# Mutating a minibinder against V-type proton ATPase subunit F

The target is eukaryotic V-type proton ATPase subunit F: MAEKRTLIAVIADEDTTTGLLLAGIGQITPETQEKNFFVYQEGKTTKEEITDKFNHFTEERDDIAILLINQHIAENIRARVDSFTNAFPAILEIPSKDHPYDPEKDSVLKRVRKLFGE

The starting design is a 64-residue minibinder: SEKDVLLEAIERFFEAIREGDEELIRIFATMLLEFFIYLREGDEEKLREFMAEFEEVIEELESQ

Structure prediction before any mutation:
């Protein structure tokens, strides 16, 4: 219990982030006051900002087990997301109400196969 | 199998997100987090217990 302090990070649009935070996901880490979420704002958030947050959660942080990212946001940095080959943190491209998940752009099956050494 | 259970858990999580179901989002996100941690540690006993618990959750949801 005490050793399971592994966290979930979020890169998502406002509606998706709000829903996740209400469910208790992506909270602020109390000890560091770090947000475990980044809100994408359409028309304002740049690809560089998304890439920086992706790299922060996946490479700079060592306490993130899962990164949740809207698929439509991941498309902005597709080459970067696809180049991340480490098994952990696990990258899950999630749907939003306005942007349904498209398995042709990301195969969850392929990501799961990699975790099992396939 | 562990792979099949993980795939179903992910599918259920995506469905919960699409529906905006706060409780199901929390349930499946928590279960996914535990699953990934046990996979990382290679803890076969905890993975077996988790898969049994997951099936109970699914049966409970389907009985409604």
């Amino acid at each position: 219990m005490a050793e399971k302090r592994t966290l979930i990070a979020v890169i998502a649009d406002e509606d998706t982030t709000t829903g996740l935070l209400l469910a208790g996901i992506g909270q602020i880490t109390p000890e560091t006051q770090e947000k475990n979420f980044f809100v994408y704002q359409e028309g304002k958030t740049t690809k560089e900002e998304i890439t920086d947050k992706f790299n922060h959660f996946t490479e700079e942080r060592d306490d993130i087990a899962i990164l949740l990212i809207n698929q439509h946001i991941a498309e902005n940095i597709r080459a970067r997301v696809d180049s991340f080959t480490n098994a952990f943190p696990a990258i899950l491209e999630i749907p939003s109400k306005d942007h349904p998940y498209d398995p042709e752009k990301d195969s969850v099956l392929k990501r799961v196969r990699k975790l099992f050494g396939e | 199998s562990e792979k099949d259970v993980l795939l179903e858990a992910i599918e259920r999580f995506f469905e919960a997100i699409r529906e905006g179901d706060e409780e199901l989002i929390r349930i499946f996100a928590t279960m996914l987090l535990e699953f990934f941690i046990y996979l990382r540690e290679g803890d076969e006993e905890k993975l077996r217990e988790f898969m049994a618990e997951f099936e109970e959750v699914i049966e409970e949801l389907e009985s409604q």

All structures here are computed, and every change in binding is predicted rather than measured.

The binder sits on the target through two helices. On helix 1, Lys3, Leu6 and Leu7 lie against target Val112 and its neighbors, while Phe14 and Ile17 cover target Ile94 and Pro95. Helix 2 runs from target Ala23 across strand residues Ile8, Ile66 and Ala90 to Phe88. Each candidate mutates the incumbent, the best binder so far, and is compared with it.

1. Tyrosine in place of Phe13, valine in place of Ile17 and phenylalanine in place of Tyr38 are computed to be strongly unfavorable. The candidate cannot be placed reliably. In the incumbent, Phe13 meets target Leu68 and Ile17 meets target Ile94 and Pro95, so an added hydroxyl or a shortened side chain may spoil nonpolar packing.

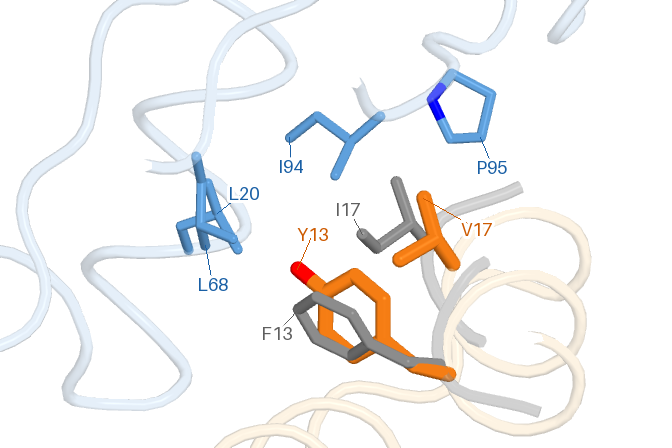
Tyr13 and Val17 laid onto the incumbent's pose near target Leu68, Ile94 and Pro95, with old side chains gray, new ones orange and target residues blue. These views use one predicted model apiece and draw its polar contacts as dashes; some don't hold up in repeat predictions, and the text doesn't count them.

2. With threonine in place of Ile25, lysine in place of Leu33 and valine in place of Arg40, the candidate underperforms in silico. Its pose is uncertain. Leu33 normally rests on target Thr6, Ile8 and Ile66, a largely nonpolar patch that probably resists a charge, though the other mutations may contribute.

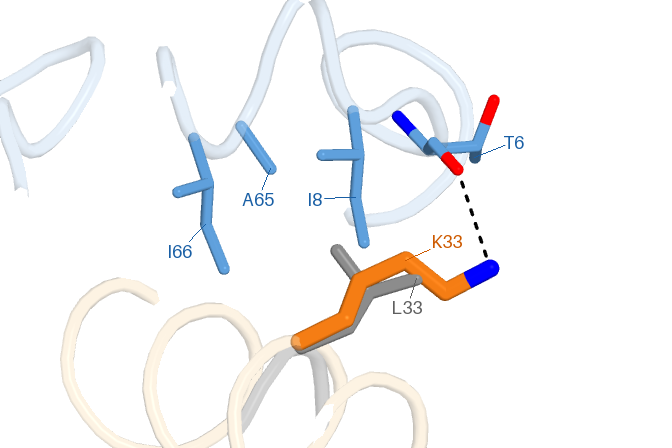
Lysine in place of Leu33, with target Thr6, Ile8 and Ile66.

3. Aspartate in place of Glu2, glutamine in place of Leu6 and valine in place of Leu33 underperform badly in silico. No dependable pose emerges. Polar glutamine plausibly suits target Val112 and Phe116 less than leucine does, and valine has less reach toward the target's strands.

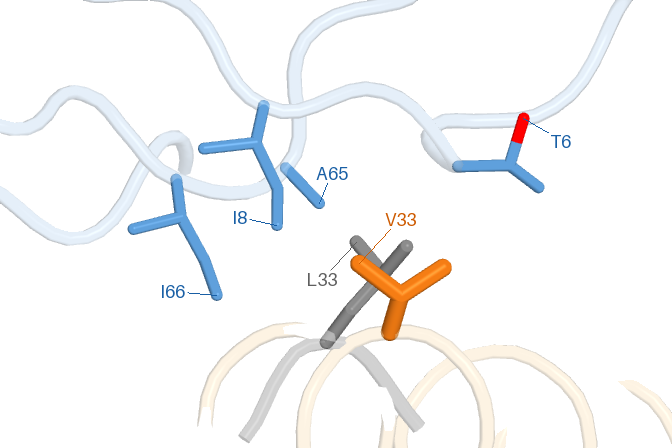
Valine in place of Leu33, with target Thr6, Ile8 and Ile66.

4. Arginine in place of Phe14, tyrosine in place of Phe36 and glutamate in place of Arg40 are computed to be strongly favorable. Where Phe14 offered only packing, Arg14 keeps target Pro95 and Tyr101, hydrogen-bonds to Tyr101 and the Glu93 backbone, and forms a salt bridge with Asp106. Glu40 retains target Phe88 and pairs with Arg5. Tyr36 stays on target Ile66, Ala90 and Leu115. Charge matching probably helps, although no mutation is isolated. All three carry forward.

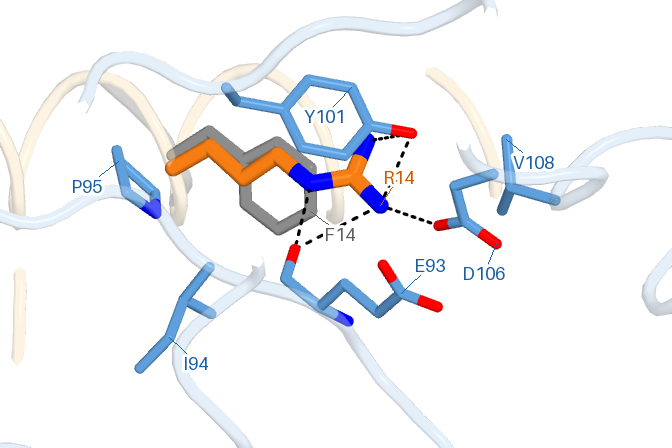
Arginine in place of Phe14, with target Glu93, Pro95, Tyr101 and Asp106.

5. The candidate with tryptophan in place of Lys3, lysine in place of Glu22 and phenylalanine in place of Ile25 underperforms heavily in silico. Its placement is unresolved. The large rings may fit poorly where Lys3 meets target Val112 and Phe116 and where Ile25 meets target Ala23.

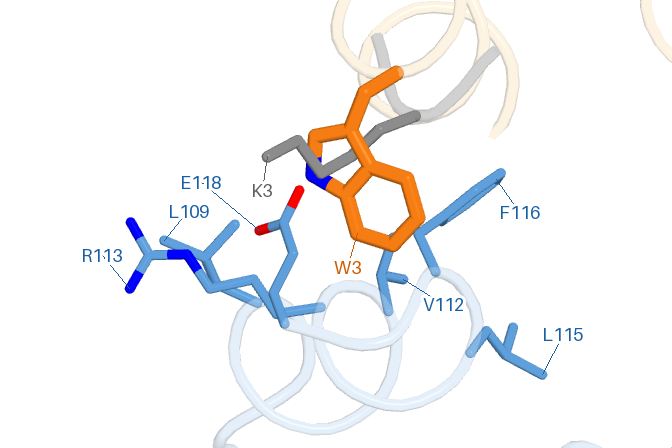
Tryptophan in place of Lys3, laid onto the incumbent's pose near target Val112, Phe116 and Glu118.

6. Leucine in place of Lys3, leucine in place of Arg14 and valine in place of Tyr36 are computed to be very unfavorable. The model finds no trustworthy pose. Leucine cannot reproduce arginine's bonds to target Glu93, Tyr101 and Asp106, and valine would cover less of Ile66 and Ala90.

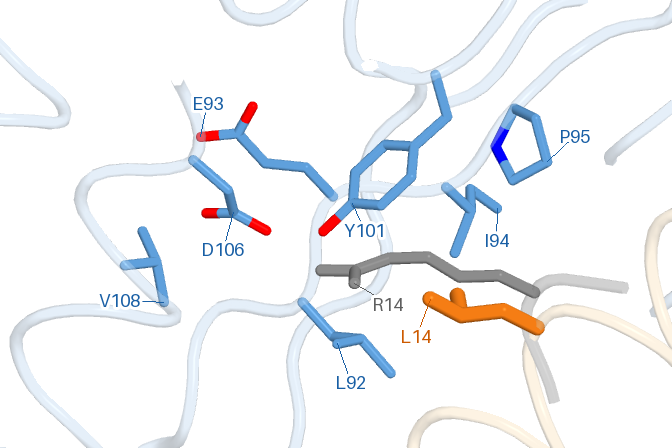
Leucine in place of Arg14, with target Glu93, Tyr101 and Asp106.

7. With leucine in place of Ile17 and glycine in place of Leu33, the design underperforms sharply in silico. Docking is again uncertain. Glycine removes the side chain covering target Thr6 and Ile8 and may loosen helix 2, while leucine changes the shape presented to target Leu20, Ile94 and Pro95.

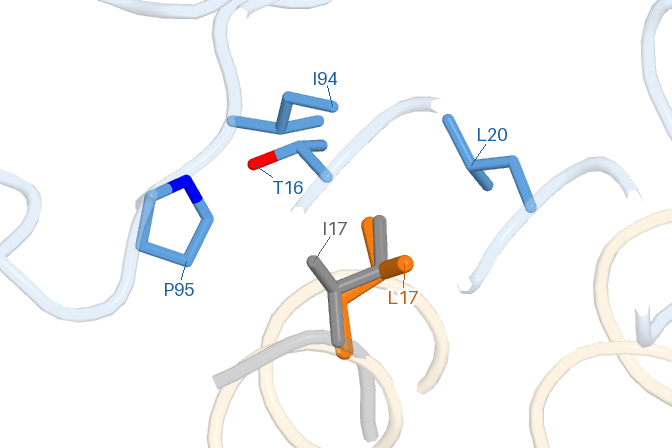
Leucine in place of Ile17, with target Leu20, Ile94 and Pro95.

8. Histidine in place of Tyr36 and tyrosine in place of Leu39 are computed to be markedly unfavorable. His36 trades target Leu115 for Phe88. Tyr39 leaves target Phe116 for Phe88 and Leu115, hydrogen-bonding to the latter's backbone. The salt bridge from Glu40 to target Arg5 disappears. That loss, or a small polar ring on a hydrophobic patch, may outweigh the new bond.

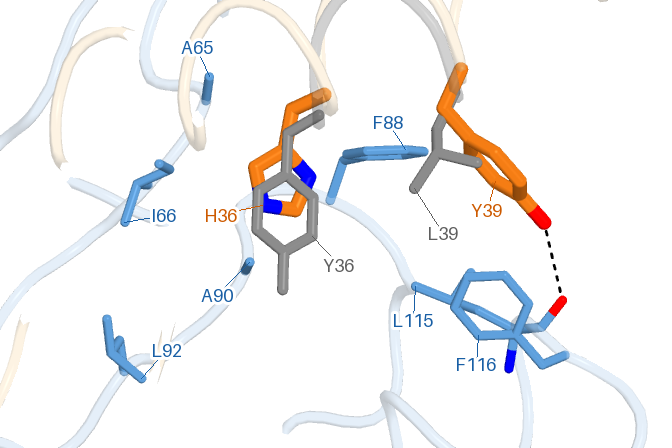
His36 and Tyr39 with target Ile66, Phe88, Ala90 and Leu115.

9. Methionine in place of Leu6 and phenylalanine in place of Tyr36 underperform by a wide margin in silico. Met6 extends beyond target Val112 to Leu115 and Phe116, and Phe36 adds Phe88 to the tyrosine's partners. These broader contacts do not explain the outcome.

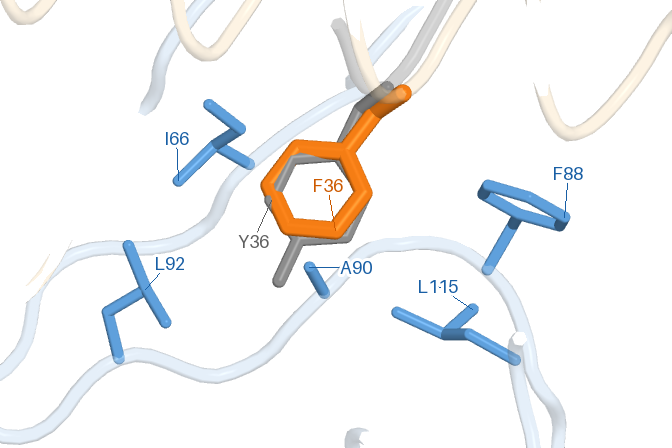
Phenylalanine in place of Tyr36, with target Ile66, Phe88, Ala90 and Leu115.

10. Tyrosine in place of Arg14 with asparagine in place of Leu32 is computed to be highly unfavorable. The binder has no well-defined position. Tyrosine lacks the charge to pair with target Asp106. Leu32 only grazes target Ile66 and Leu92, but asparagine, a poor helix former, could weaken the fold.

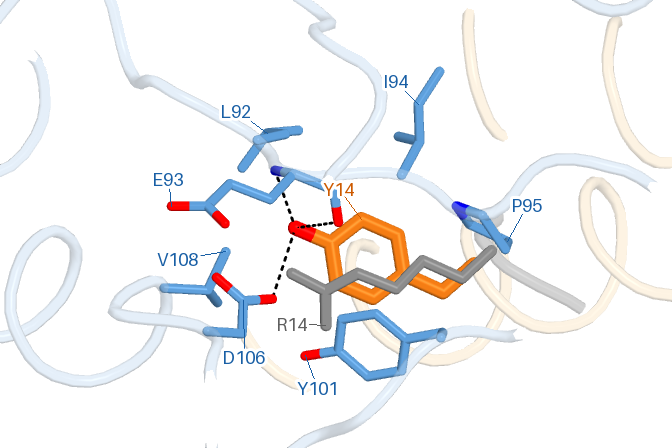
Tyrosine in place of Arg14, with target Glu93, Tyr101 and Asp106.

11. Given proline in place of Glu2 and tyrosine in place of Lys3, the candidate underperforms greatly in silico. Pro2 keeps target Phe116. Tyr3 keeps target Val112 and Phe116 and hydrogen-bonds to Arg113, but gives up the salt bridge with Glu118. The contacts offer no clear cause for so large a drop.

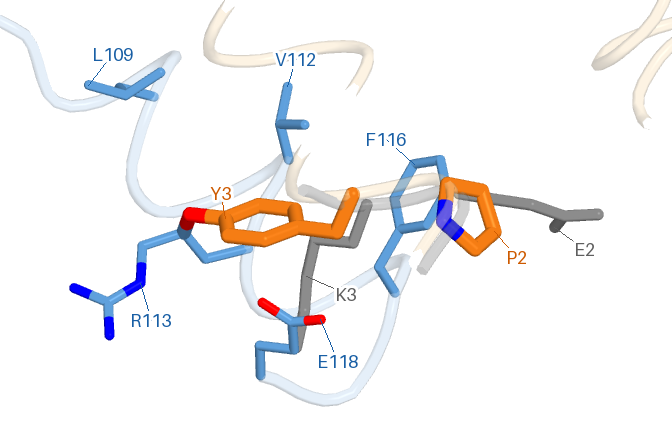
Pro2 and Tyr3 with target Val112, Arg113, Phe116 and Glu118.

12. Alanine in place of Leu33 and glutamine in place of Leu39 are computed to be strongly unfavorable. Ala33 still reaches target Ile8 but loses Thr6. Gln39 moves from target Phe116 to Phe88 and Leu115, setting an amide against nonpolar groups. Both mutations plausibly thin the hydrophobic interface.

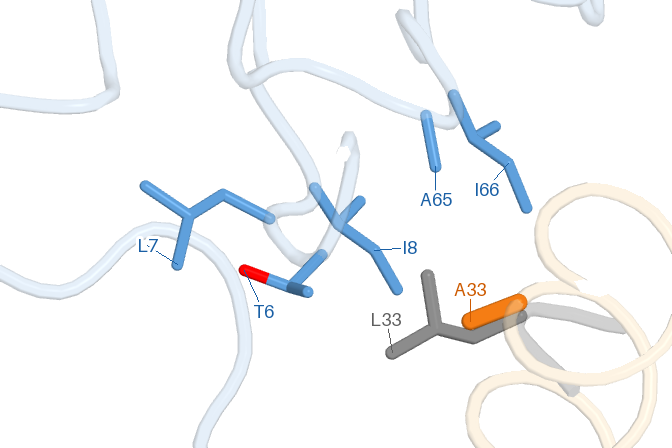
Alanine in place of Leu33, with target Thr6 and Ile8.

13. Aspartate in place of Glu2 and histidine in place of Arg14 underperform severely in silico. The binder shifts, and Asp2 only brushes target Phe116. His14 preserves the hydrogen bond to the target's Glu93 backbone but loses the Tyr101 hydrogen bond and Asp106 salt bridge, suggesting that arginine's length and charge matter.

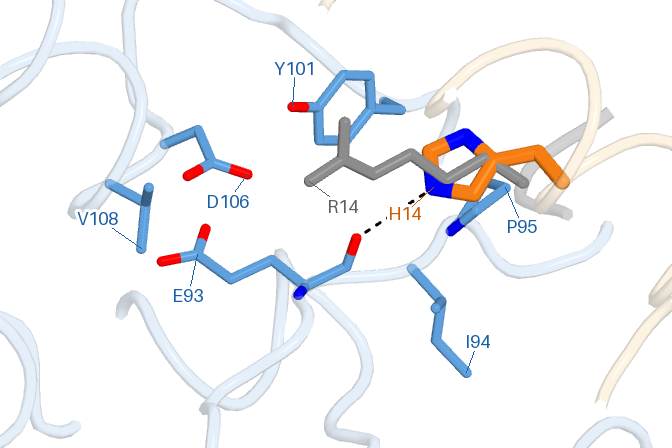
Histidine in place of Arg14, with target Glu93, Tyr101 and Asp106.

14. Glutamate in place of Ile25 and histidine in place of Glu41 are computed to be about neutral, and the incumbent stays. Glu25 merely skims target Ala23 and its surroundings, where isoleucine sat snugly. His41 touches target Lys4 without the former salt bridge. Neither original interaction appears essential.

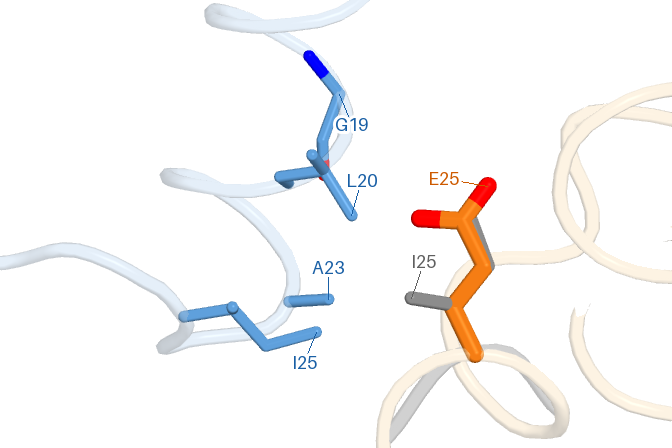
Glutamate in place of Ile25, with target Gly19, Leu20, Ala23 and Ile25.

15. Methionine in place of Lys3, phenylalanine in place of Leu7 and aspartate in place of Glu40 are computed to be very unfavorable. Met3 touches target Glu118 without pairing charges. Phe7 spreads from target Val112 onto Leu109 and Arg113, and binder Leu6 loses Val112, perhaps through crowding. Asp40, apparently too short, forfeits the salt bridge with target Arg5.

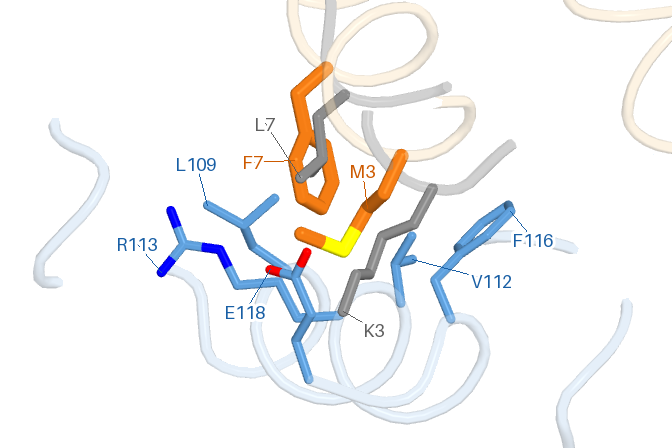
Met3 and Phe7 with target Leu109, Val112, Arg113 and Glu118.

16. Tyrosine in place of Leu32 and phenylalanine in place of Leu39 underperform by far in silico. Tyr32 makes firmer contact with target Ile66, Phe39 exchanges target Phe116 for Phe88 and Leu115, and binder Ile10 loses target Leu92. The added bulk may disturb how the helices sit.

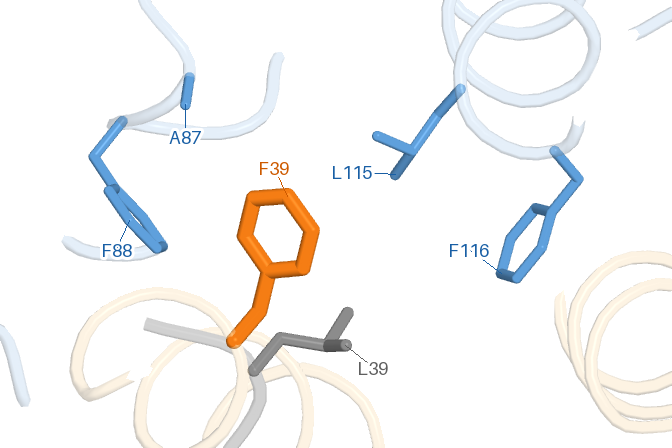
Phenylalanine in place of Leu39, with target Phe88, Leu115 and Phe116.

17. With proline in place of Lys3 and alanine in place of Tyr38, the candidate outperforms the incumbent in silico. Pro3 touches only target Phe116, shedding the Val112 contact and Glu118 salt bridge but also the like-charge approach to Arg113. Proline is well tolerated in a helix's first turn. Position 38 has no stable target contact either way, though alanine may steady helix 2. Either mutation could be responsible, and both carry forward.

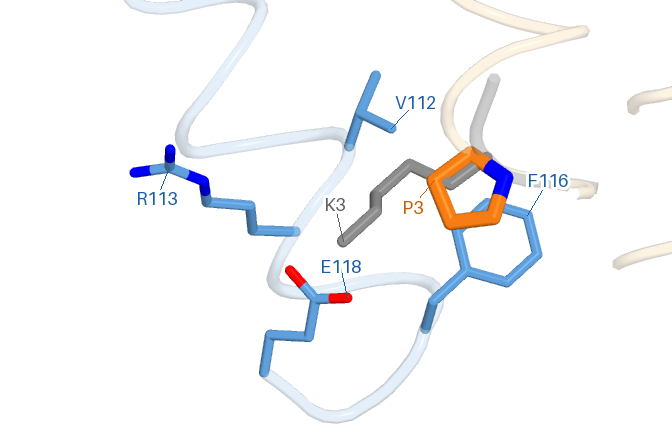
Proline in place of Lys3, with target Val112, Arg113, Phe116 and Glu118.

18. Glycine in place of Ala29 and threonine in place of Phe50 are computed to be favorable. Ala29 rested on target Ile25, whereas Gly29 only grazes it and Ile8. Position 50, on helix 3, makes no lasting target contact. Binder Arg18 gains target Pro95, while Arg26 and Leu39 alter their contacts. Removing a methyl may let helix 2 settle, but the contacts leave the gain largely unexplained. Both mutations are kept.

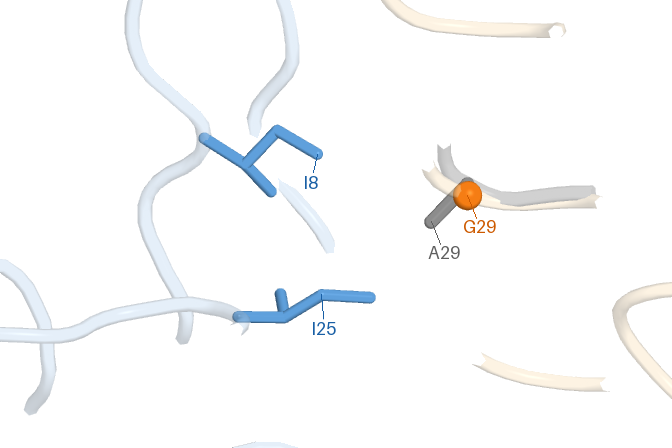
Glycine in place of Ala29, with target Ile8 and Ile25.

Candidate 18 is the overall best. It far outperforms the starting design in silico, with a confidently predicted interface, and carries Pro3, Arg14, Gly29, Tyr36, Ala38, Glu40 and Thr50.

Its sequence is: SEPDVLLEAIERFREAIREGDEELIRIFGTMLLEFYIALEEGDEEKLRETMAEFEEVIEELESQ

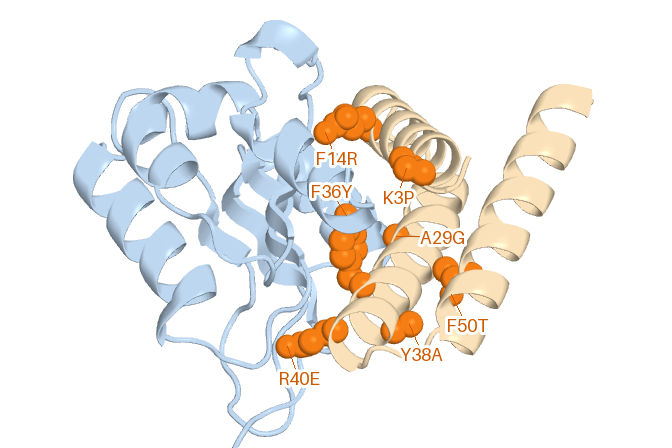
The final complex, with the target pale blue, the binder pale orange and side chains that differ from the start as orange spheres.

The predictions favor a hydrophobic interface bordered by matched charges, although mutations always come in groups, so single-position preferences are inferences. The favored charges are arginine at binder position 14, reaching target Glu93, Tyr101 and Asp106, and glutamate at 40, reaching target Arg5. Between them, the models favor leucines at 6 and 7 on target Val112, Phe13 on Leu68, Ile17 on Leu20 and Ile94, Leu33 on Thr6 and Ile8, Tyr36 on Ile66 and Ala90, and Leu39 on Phe88 and Leu115. Proline suits position 3 and glycine position 29, while 25 and 41 tolerate some change.

The predictions argue against replacing Arg14, shortening Glu40, making Leu33 smaller or charged, putting polar side chains at 6 or 39, and adding aromatic bulk at 3, 7, 32 or 39. Extra contacts alone do not reliably improve predicted binding.